An arginine projected from a helix at the centre of this site, offering an antibody both a positive charge to pair with and a long aliphatic stem to lie against. It belonged to the target, an ArsR family transcriptional regulator from Bradyrhizobium. All structures and binding outcomes described here were computed, not measured.

Target sequence: MEAPTPGMQNPLRQARLYGYLIEREGALFHPGGSHPLCSAGMTRRMIEAGWLVKAGDRYELTPQAQERIAPRAMSSG

Starting antibody Fv: VH: QVQLVQSGAEVKKPGASVKVSCKASGYTFTGNVMHWVRQAPGQGLEWMGYIFPGYGWAKYNEKFRGKATMTSDTSASTAYMELSSLRSDDTAVYYCAREASDNTAFLYWGQGTTVTVSS VL: DIVMTQSPSTLSASVGDRVTITCKASQDIGNYLAWYQQKPGKAPKLLISDATKLQSGVPSRFSGSGSGTEFTLTISSLQPDDFATYFCQQDYSTVYTFGQGTKLEIK

Here is the predicted structure of the unmutated complex.
């Protein structure tokens, strides 16, 4: 698993911080958030690259992603 | 089928402003970012930024911050890009574009709007 | 910003030729590279995403290769419809950048 791209860093940091993300109208949000984190295209890239998995109505970090993502490493994205 | 239809050509004098529109159909307008790309005559493509429609949140290429303002009207499924304080080197074709559903490459493009700035 | 440099800037070729266009990134961008075709007066058309993934409806004579910093677009047997300008674009960073373009002209 390669490092996340700059465009993935904030959505992945938010997923770690909140435990999951939710989808609304093709965009990804942290729980209770009012601003989208990324587009549907970026969400698909994170799933295909093994960063996120859809679990019911939620998007969660994979176990591998949880090990790779440190809060400080994602803050530079 | 996704369609992006842009407003017509504009001829402006230096110092004026112009607002280009991009009307979207065939998909959920608020669920997809809208990119803007410019192409000066005989030149390459240059990414200007994108907007999340309805939220008003835009990410700008820093080169165009202060020059370009991106907005949207969700009731009209239309994105806008306004250029201020026009100069002759703002003469270009301006495109709107939308990402593919499964990646961030620009799959759908408007037909382009030619903006000519001449003294 | 990530600088994308294409070569050559202009390429003259004949129908039936094998054509290769190169794109070099100023840093490692993995496989996050797209290729576009643009004809005069028309919007760009996406040919390839993720360095190698051919878009639906694009002829199989087009192919992409490379990863990291060097990428190629290949047309295996040039057709009259292929004379156009080609652009690479990285979608790796949050500031998208295009190559300067390669104009493919009939010889």

Numbering ran sequentially along each chain. In the starting model that arginine, target Arg45, formed a salt bridge with VL Asp91 and was flanked by VL Tyr32, VH Asn103 and VH Thr104. CDR-L3 covered target Thr5 and Pro6, CDR-H2 covered target Phe29, Pro36 and Cys38, and VH Glu99 hydrogen-bonded to target Ser39. This design was the first incumbent.

## Variant 1: VL Tyr32→Phe

VL Tyr32, in CDR-L1, lay against target Thr5, Met8 and Arg45. Without its hydroxyl, predicted engagement was comparable to the incumbent's, and the substitution was not kept. Phe reached the same residues, suggesting that the ring did the work. Elsewhere, VH Trp57 replaced VH Tyr55 against target Pro36, and VH Glu99 gained a hydrogen bond to the target Gly41 backbone.

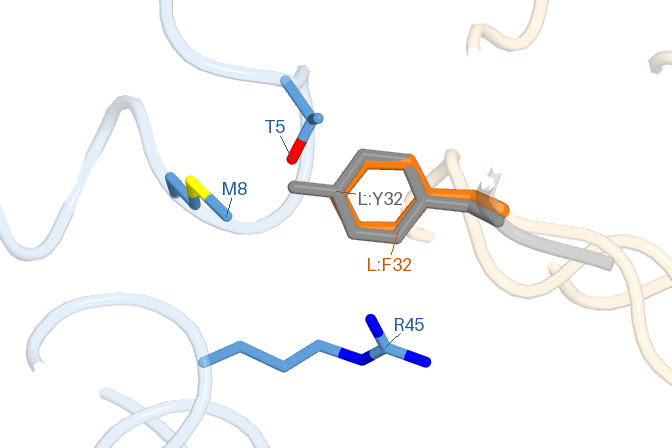
VL Tyr32→Phe, with the old side chain gray, the new one orange, and target Thr5, Met8 and Arg45 blue. In every panel, a dashed line is a polar contact in that particular model; the text follows the consensus of the predictions, so the two can differ.

## Variant 2: VH Gly31→Ser and VH Asn32→His

In CDR-H1, VH Gly31 grazed target Glu25, Gly26 and Ala27, while VH Asn32 had no consistent partner. This variant was expected to bind far more weakly than the incumbent and was dropped. It could not be placed reliably on the target. The loop may have needed glycine's flexibility or lacked room for histidine, but neither substitution was tested alone.

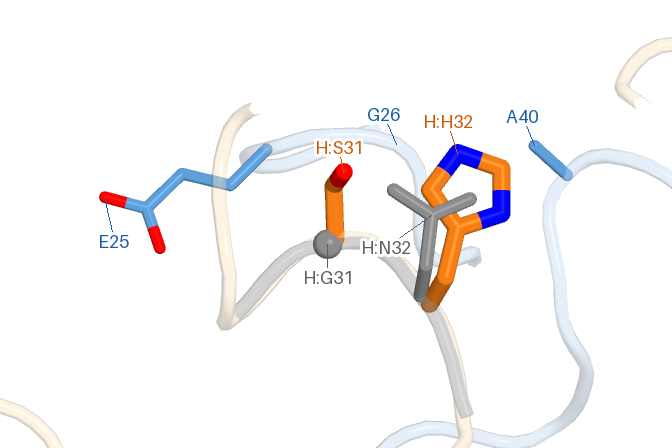
VH Gly31→Ser and VH Asn32→His, overlaid on the incumbent's pose beside target Glu25, Gly26 and Ala40.

## Variant 3: VH Thr104→Gly

VH Thr104, in CDR-H3, rested on target Met42 and Arg45 and hydrogen-bonded to the latter. With Gly there, binding was predicted to weaken sharply, so Thr stayed. No dependable binding mode emerged. Removing the side chain probably left a gap against the target helix and may have loosened the loop.

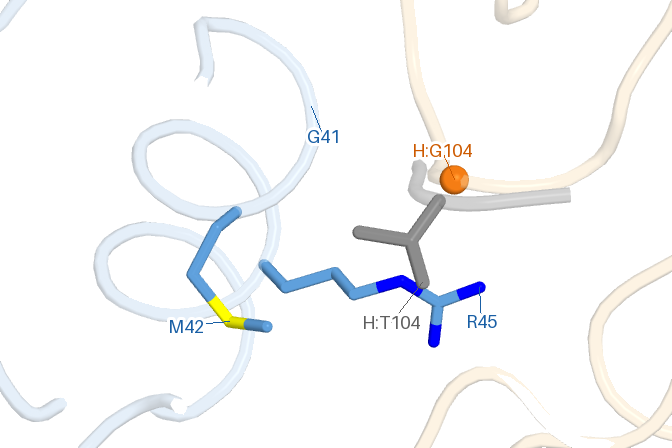
VH Thr104→Gly with target Gly41, Met42 and Arg45.

## Variant 4: VH Asp102→Tyr

VH Asp102, also in CDR-H3, only brushed target Gly41, Arg44 and Glu48. Tyr greatly reduced modelled engagement and was set aside. The variant's placement was uncertain, though a large, rigid ring may have been hard to fit beside the helix.

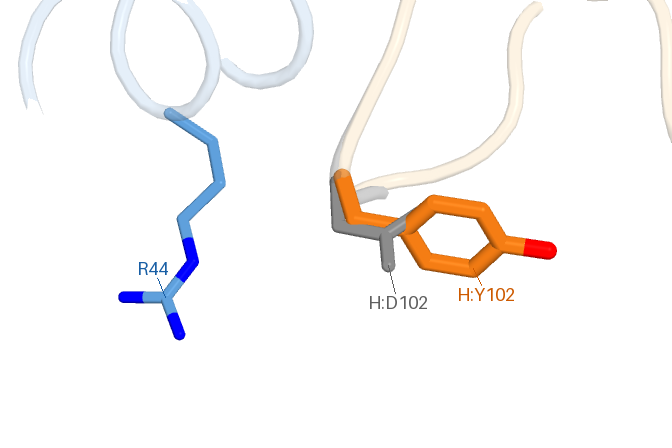
VH Asp102→Tyr, superposed on the incumbent's pose near target Arg44.

## Variant 5: VH Ser101→Thr

The neighbouring VH Ser101 made glancing contact with target Ala40, Gly41 and Arg44. Expected binding for the Thr variant was much weaker than the incumbent's, and Ser remained. There was no trustworthy complex to explain so large an effect from one methyl group. Branching next to the backbone may have disturbed CDR-H3.

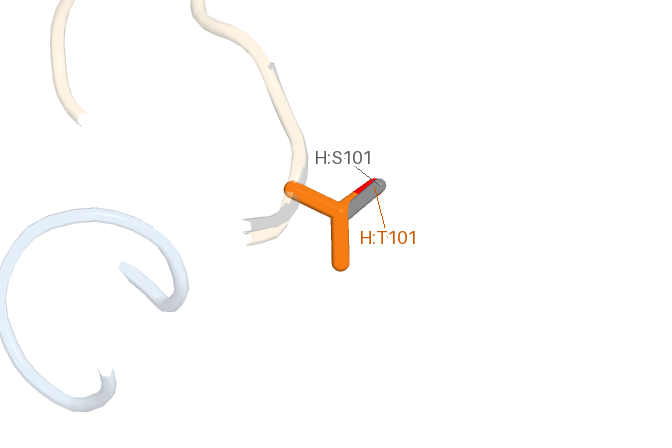
VH Ser101→Thr laid onto the incumbent's pose, with no target residue near enough to draw.

## Variant 6: VL Tyr92→Leu

VL Tyr92, in CDR-L3, leaned on target Thr5 and Pro6. When Leu replaced it, predicted binding fell steeply, and the incumbent stood. The model gave no reliable pose. Aromatic faces stack well on proline rings, an interaction that a branched aliphatic side chain probably could not reproduce.

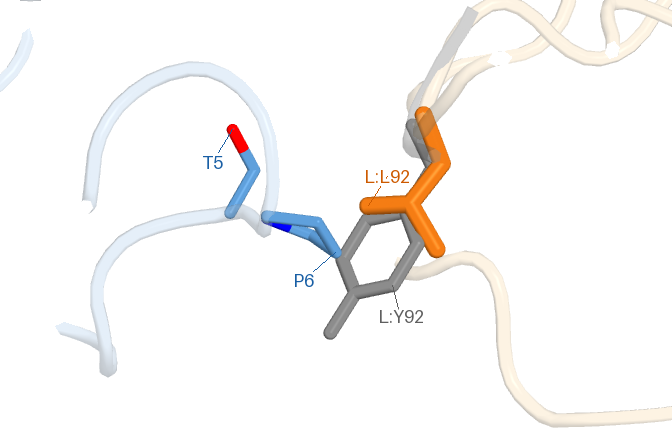
VL Tyr92→Leu with target Thr5 and Pro6.

## Variant 7: VH Phe52→Met and VL Tyr32→Asp

VH Phe52, in CDR-H2, covered target Pro36 and Cys38, and VL Tyr32 met target Thr5, Met8 and Arg45. Together the substitutions left computed engagement far below the incumbent's, and both were discarded. The variant had no well-defined placement. Each chain had lost a ring that supplied packing, and either loss could have been responsible.

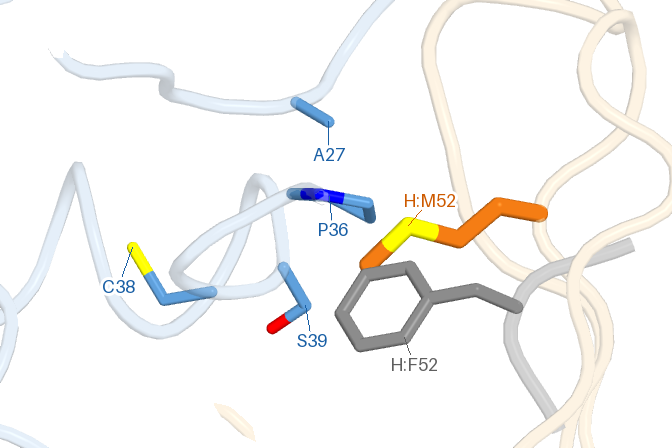
VH Phe52→Met with target Ala27, Pro36, Cys38 and Ser39.

## Variant 8: VL Thr94→Asp

VL Thr94, in CDR-L3, sat against target Pro6. The Asp variant was expected to bind more strongly and became the incumbent. Asp only skimmed target Pro6 and Gly7, so direct contacts did not explain the gain. Those residues began a short helix, and a negative charge may have suited its partially positive amino end.

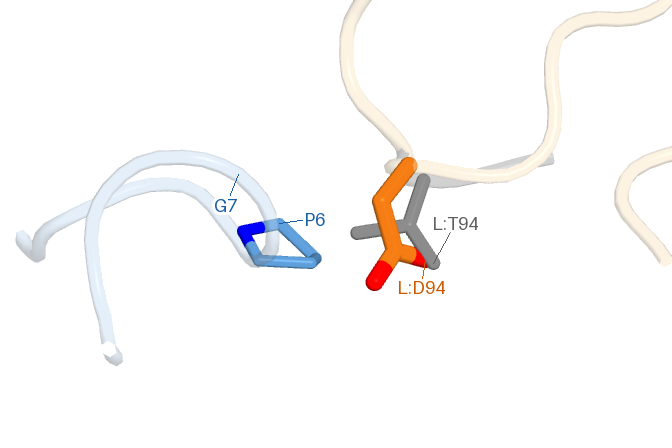
VL Thr94→Asp with target Pro6 and Gly7.

## Variant 9: VH Phe52→Leu and VL Asp50→Glu

VH Phe52 now touched target Pro36, Cys38 and Ser39. VL Asp50, in CDR-L2, formed a salt bridge with target Arg45 while lying near the like-charged target Glu48. With both replaced, binding was predicted to weaken greatly, and neither substitution was kept. No credible pose was obtained. Leu may have covered the patch poorly, or the longer Glu may have strained the salt bridge or increased repulsion; the pair did not separate these possibilities.

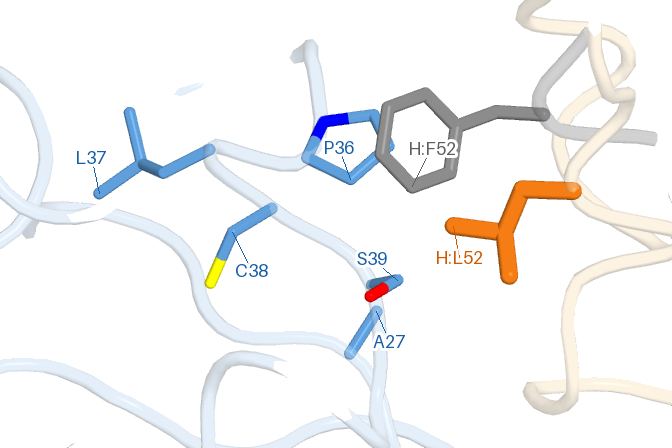
VH Phe52→Leu with target Ala27, Pro36, Leu37, Cys38 and Ser39.

## Variant 10: VH Asp102→Ile and VL Tyr92→His

VH Asp102 lay at the fringe of target Gly41, Arg44, Arg45 and Glu48, and VL Tyr92 still rested on target Thr5 and Pro6. Modelled engagement after both substitutions was comparable to that of the incumbent, which was retained. Ile kept the same faint contacts. His preserved the packing and added a hydrogen bond with target Thr5 through the backbone, while VH Glu99 gained one to the target Gly41 backbone. Unless opposing effects cancelled, VH position 102 did not need a charge and VL position 92 accepted a smaller aromatic ring.

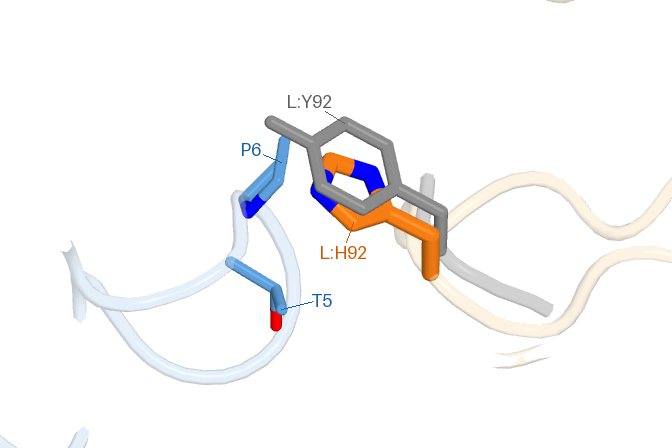
VL Tyr92→His with target Thr5 and Pro6.

## Variant 11: VH Ser101→His

VH Ser101 lightly touched target Ala40, Gly41 and Arg44. For the His variant, expected binding was on par with the incumbent's, so Ser stayed. His grazed only target Ala40 and Gly41. Its tolerance suggested that Thr's difficulty had been branching more than size, although the two were tried on different incumbents.

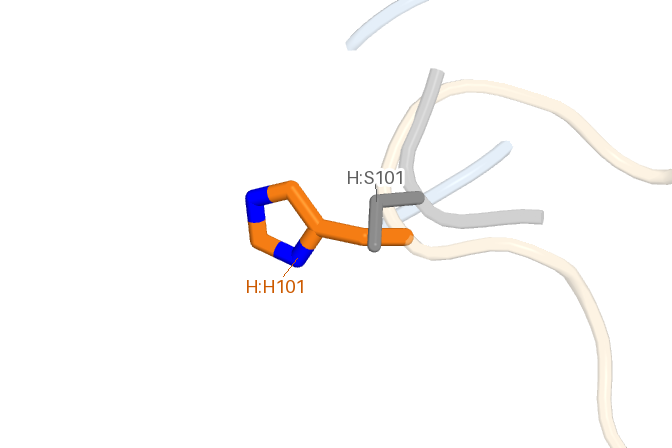
VH Ser101→His, with no target residue within drawing distance.

## Variant 12: VL Asn31→Lys and VL Tyr92→Trp

VL Asn31, in CDR-L1, made no lasting contact, whereas VL Tyr92 covered target Thr5 and Pro6. With both substitutions applied, binding was predicted to strengthen, and the pair was carried forward. Lys formed a salt bridge with target Glu48, Trp kept Tyr's partners, and VH Asn103 lost its packing against target Arg45. The new charge pair, the broader ring or both could have accounted for the gain.

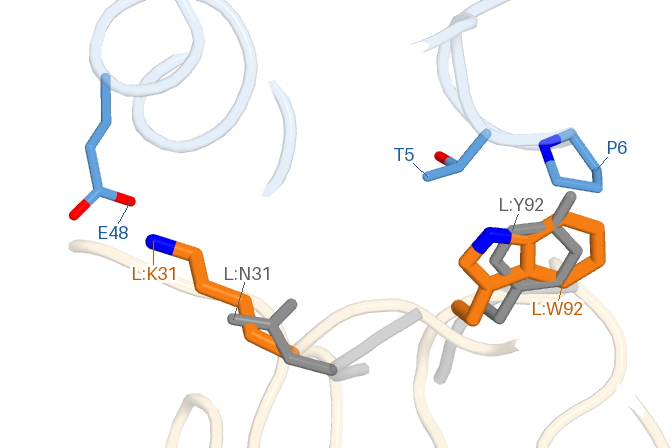
VL Asn31→Lys and VL Tyr92→Trp with target Thr5, Pro6 and Glu48.

## Variant 13: VH Leu107→Asp

VH Leu107, near the end of CDR-H3, had no persistent contact with the target. Asp improved computed engagement, making this variant the incumbent. It made no steady contact either, but VH Trp57 now lay against target His35 and Pro36, and VH Thor104 regained packing against target Arg45. The effect was presumably indirect, perhaps through the set of the loop.

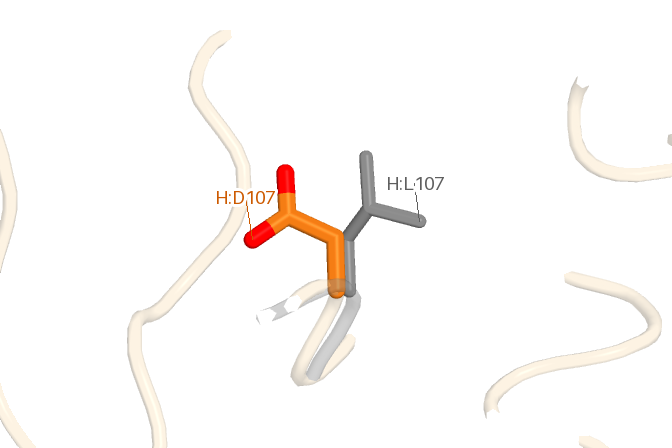
VH Leu107→Asp, with no target residue close enough to show.

## Variant 14: VL Trp92→Ile

VL Trp92 lay over target Thr5 and Pro6. The Ile variant was expected to bind far more weakly than the incumbent and was rejected. Ile touched both residues and even added a backbone hydrogen bond with target Thr5, so the contacts alone did not explain the drop. Alongside the Leu and His variants, it suggested that a flat aromatic face mattered more here than hydrophobicity.

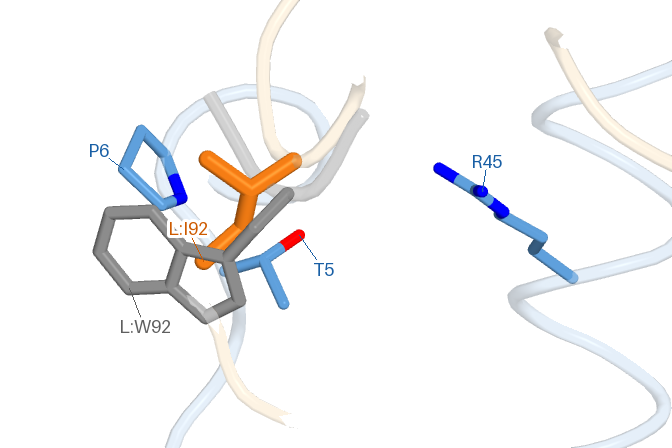
VL Trp92→Ile with target Thr5, Pro6 and Arg45.

## Variant 15: VH Trp57→Met

VH Trp57, in CDR-H2, rested on the target loop at His35 and Pro36. With Met in its place, binding was predicted to persist about unchanged, and Trp was retained. Met reached the same residues, suggesting that a flexible nonpolar side chain was enough here.

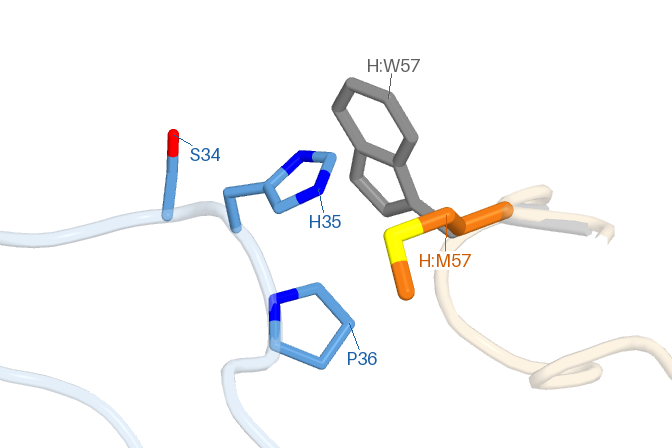
VH Trp57→Met with target Ser34, His35 and Pro36.

## Variant 16: VH Thr104→Ile

VH Thr104 pressed against target Met42 and Arg45, with its hydrogen bond to the arginine intact. Ile left modelled engagement comparable to the incumbent's and was not adopted. It lost the hydrogen bond but extended the packing to target Gly41. Given the Gly result, filling this space probably mattered more than the hydroxyl.

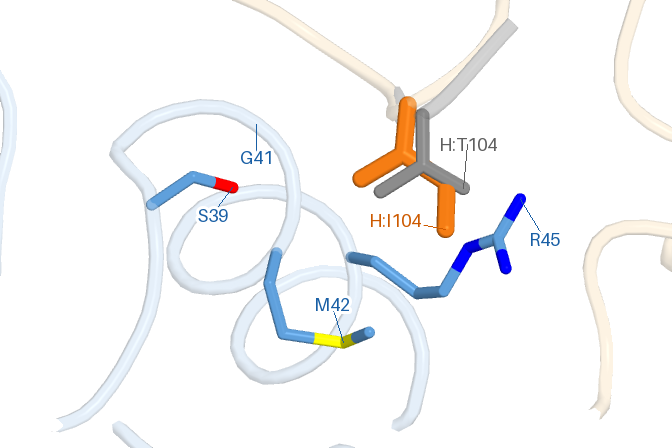
VH Thr104→Ile with target Ser39, Gly41, Met42 and Arg45.

## The top-ranked design

Variant 13 ranked highest, with predicted binding far better than the start's and a confidently modelled interface. It carried VL Asn31→Lys, VL Tyr92→Trp, VL Thr94→Asp and VH Leu107→Asp.

Final sequence: VH: QVQLVQSGAEVKKPGASVKVSCKASGYTFTGNVMHWVRQAPGQGLEWMGYIFPGYGWAKYNEKFRGKATMTSDTSASTAYMELSSLRSDDTAVYYCAREASDNTAFDYWGQGTTVTVSS VL: DIVMTQSPSTLSASVGDRVTITCKASQDIGKYLAWYQQKPGKAPKLLISDATKLQSGVPSRFSGSGSGTEFTLTISSLQPDDFATYFCQQDWSDVYTFGQGTKLEIK

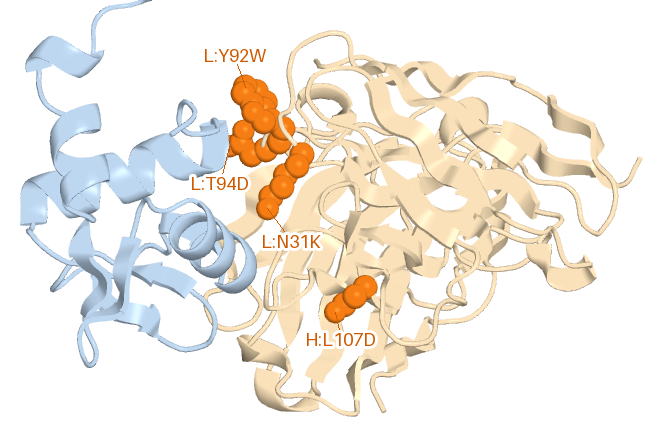
The whole final complex, with the target pale blue, the Fv pale orange and side chains that differ from the start as orange spheres.

## What the predictions favored

The predictions favored a binder that surrounded target Arg45 with both charge and packing: aspartates at VL 50 and 91, an aromatic ring at VL 32, and Thr or Ile at VH 104. Target Thr5 and Pro6 were best served by an aromatic at VL 92, with Asp nearby at VL 94. Trp at VL 92 was favored jointly with Lys at VL 31, which paired with target Glu48. Around target Pro36, the preferred design kept VH Phe52 and Tyr55 and accepted Trp or Met at VH 57. VH Glu99 held target Ser39, and Asp at VH 107 appeared to help from outside the interface.

The predictions argued against Leu or Ile at VL 92 and, in CDR-H3, against Thr at 101, Tyr at 102 and Gly at 104. Replacing VH Phe52, altering VH Gly31 and Asn32, putting Asp at VL 32 and lengthening VL Asp50 were also disfavored, though each was seen only as part of a double substitution.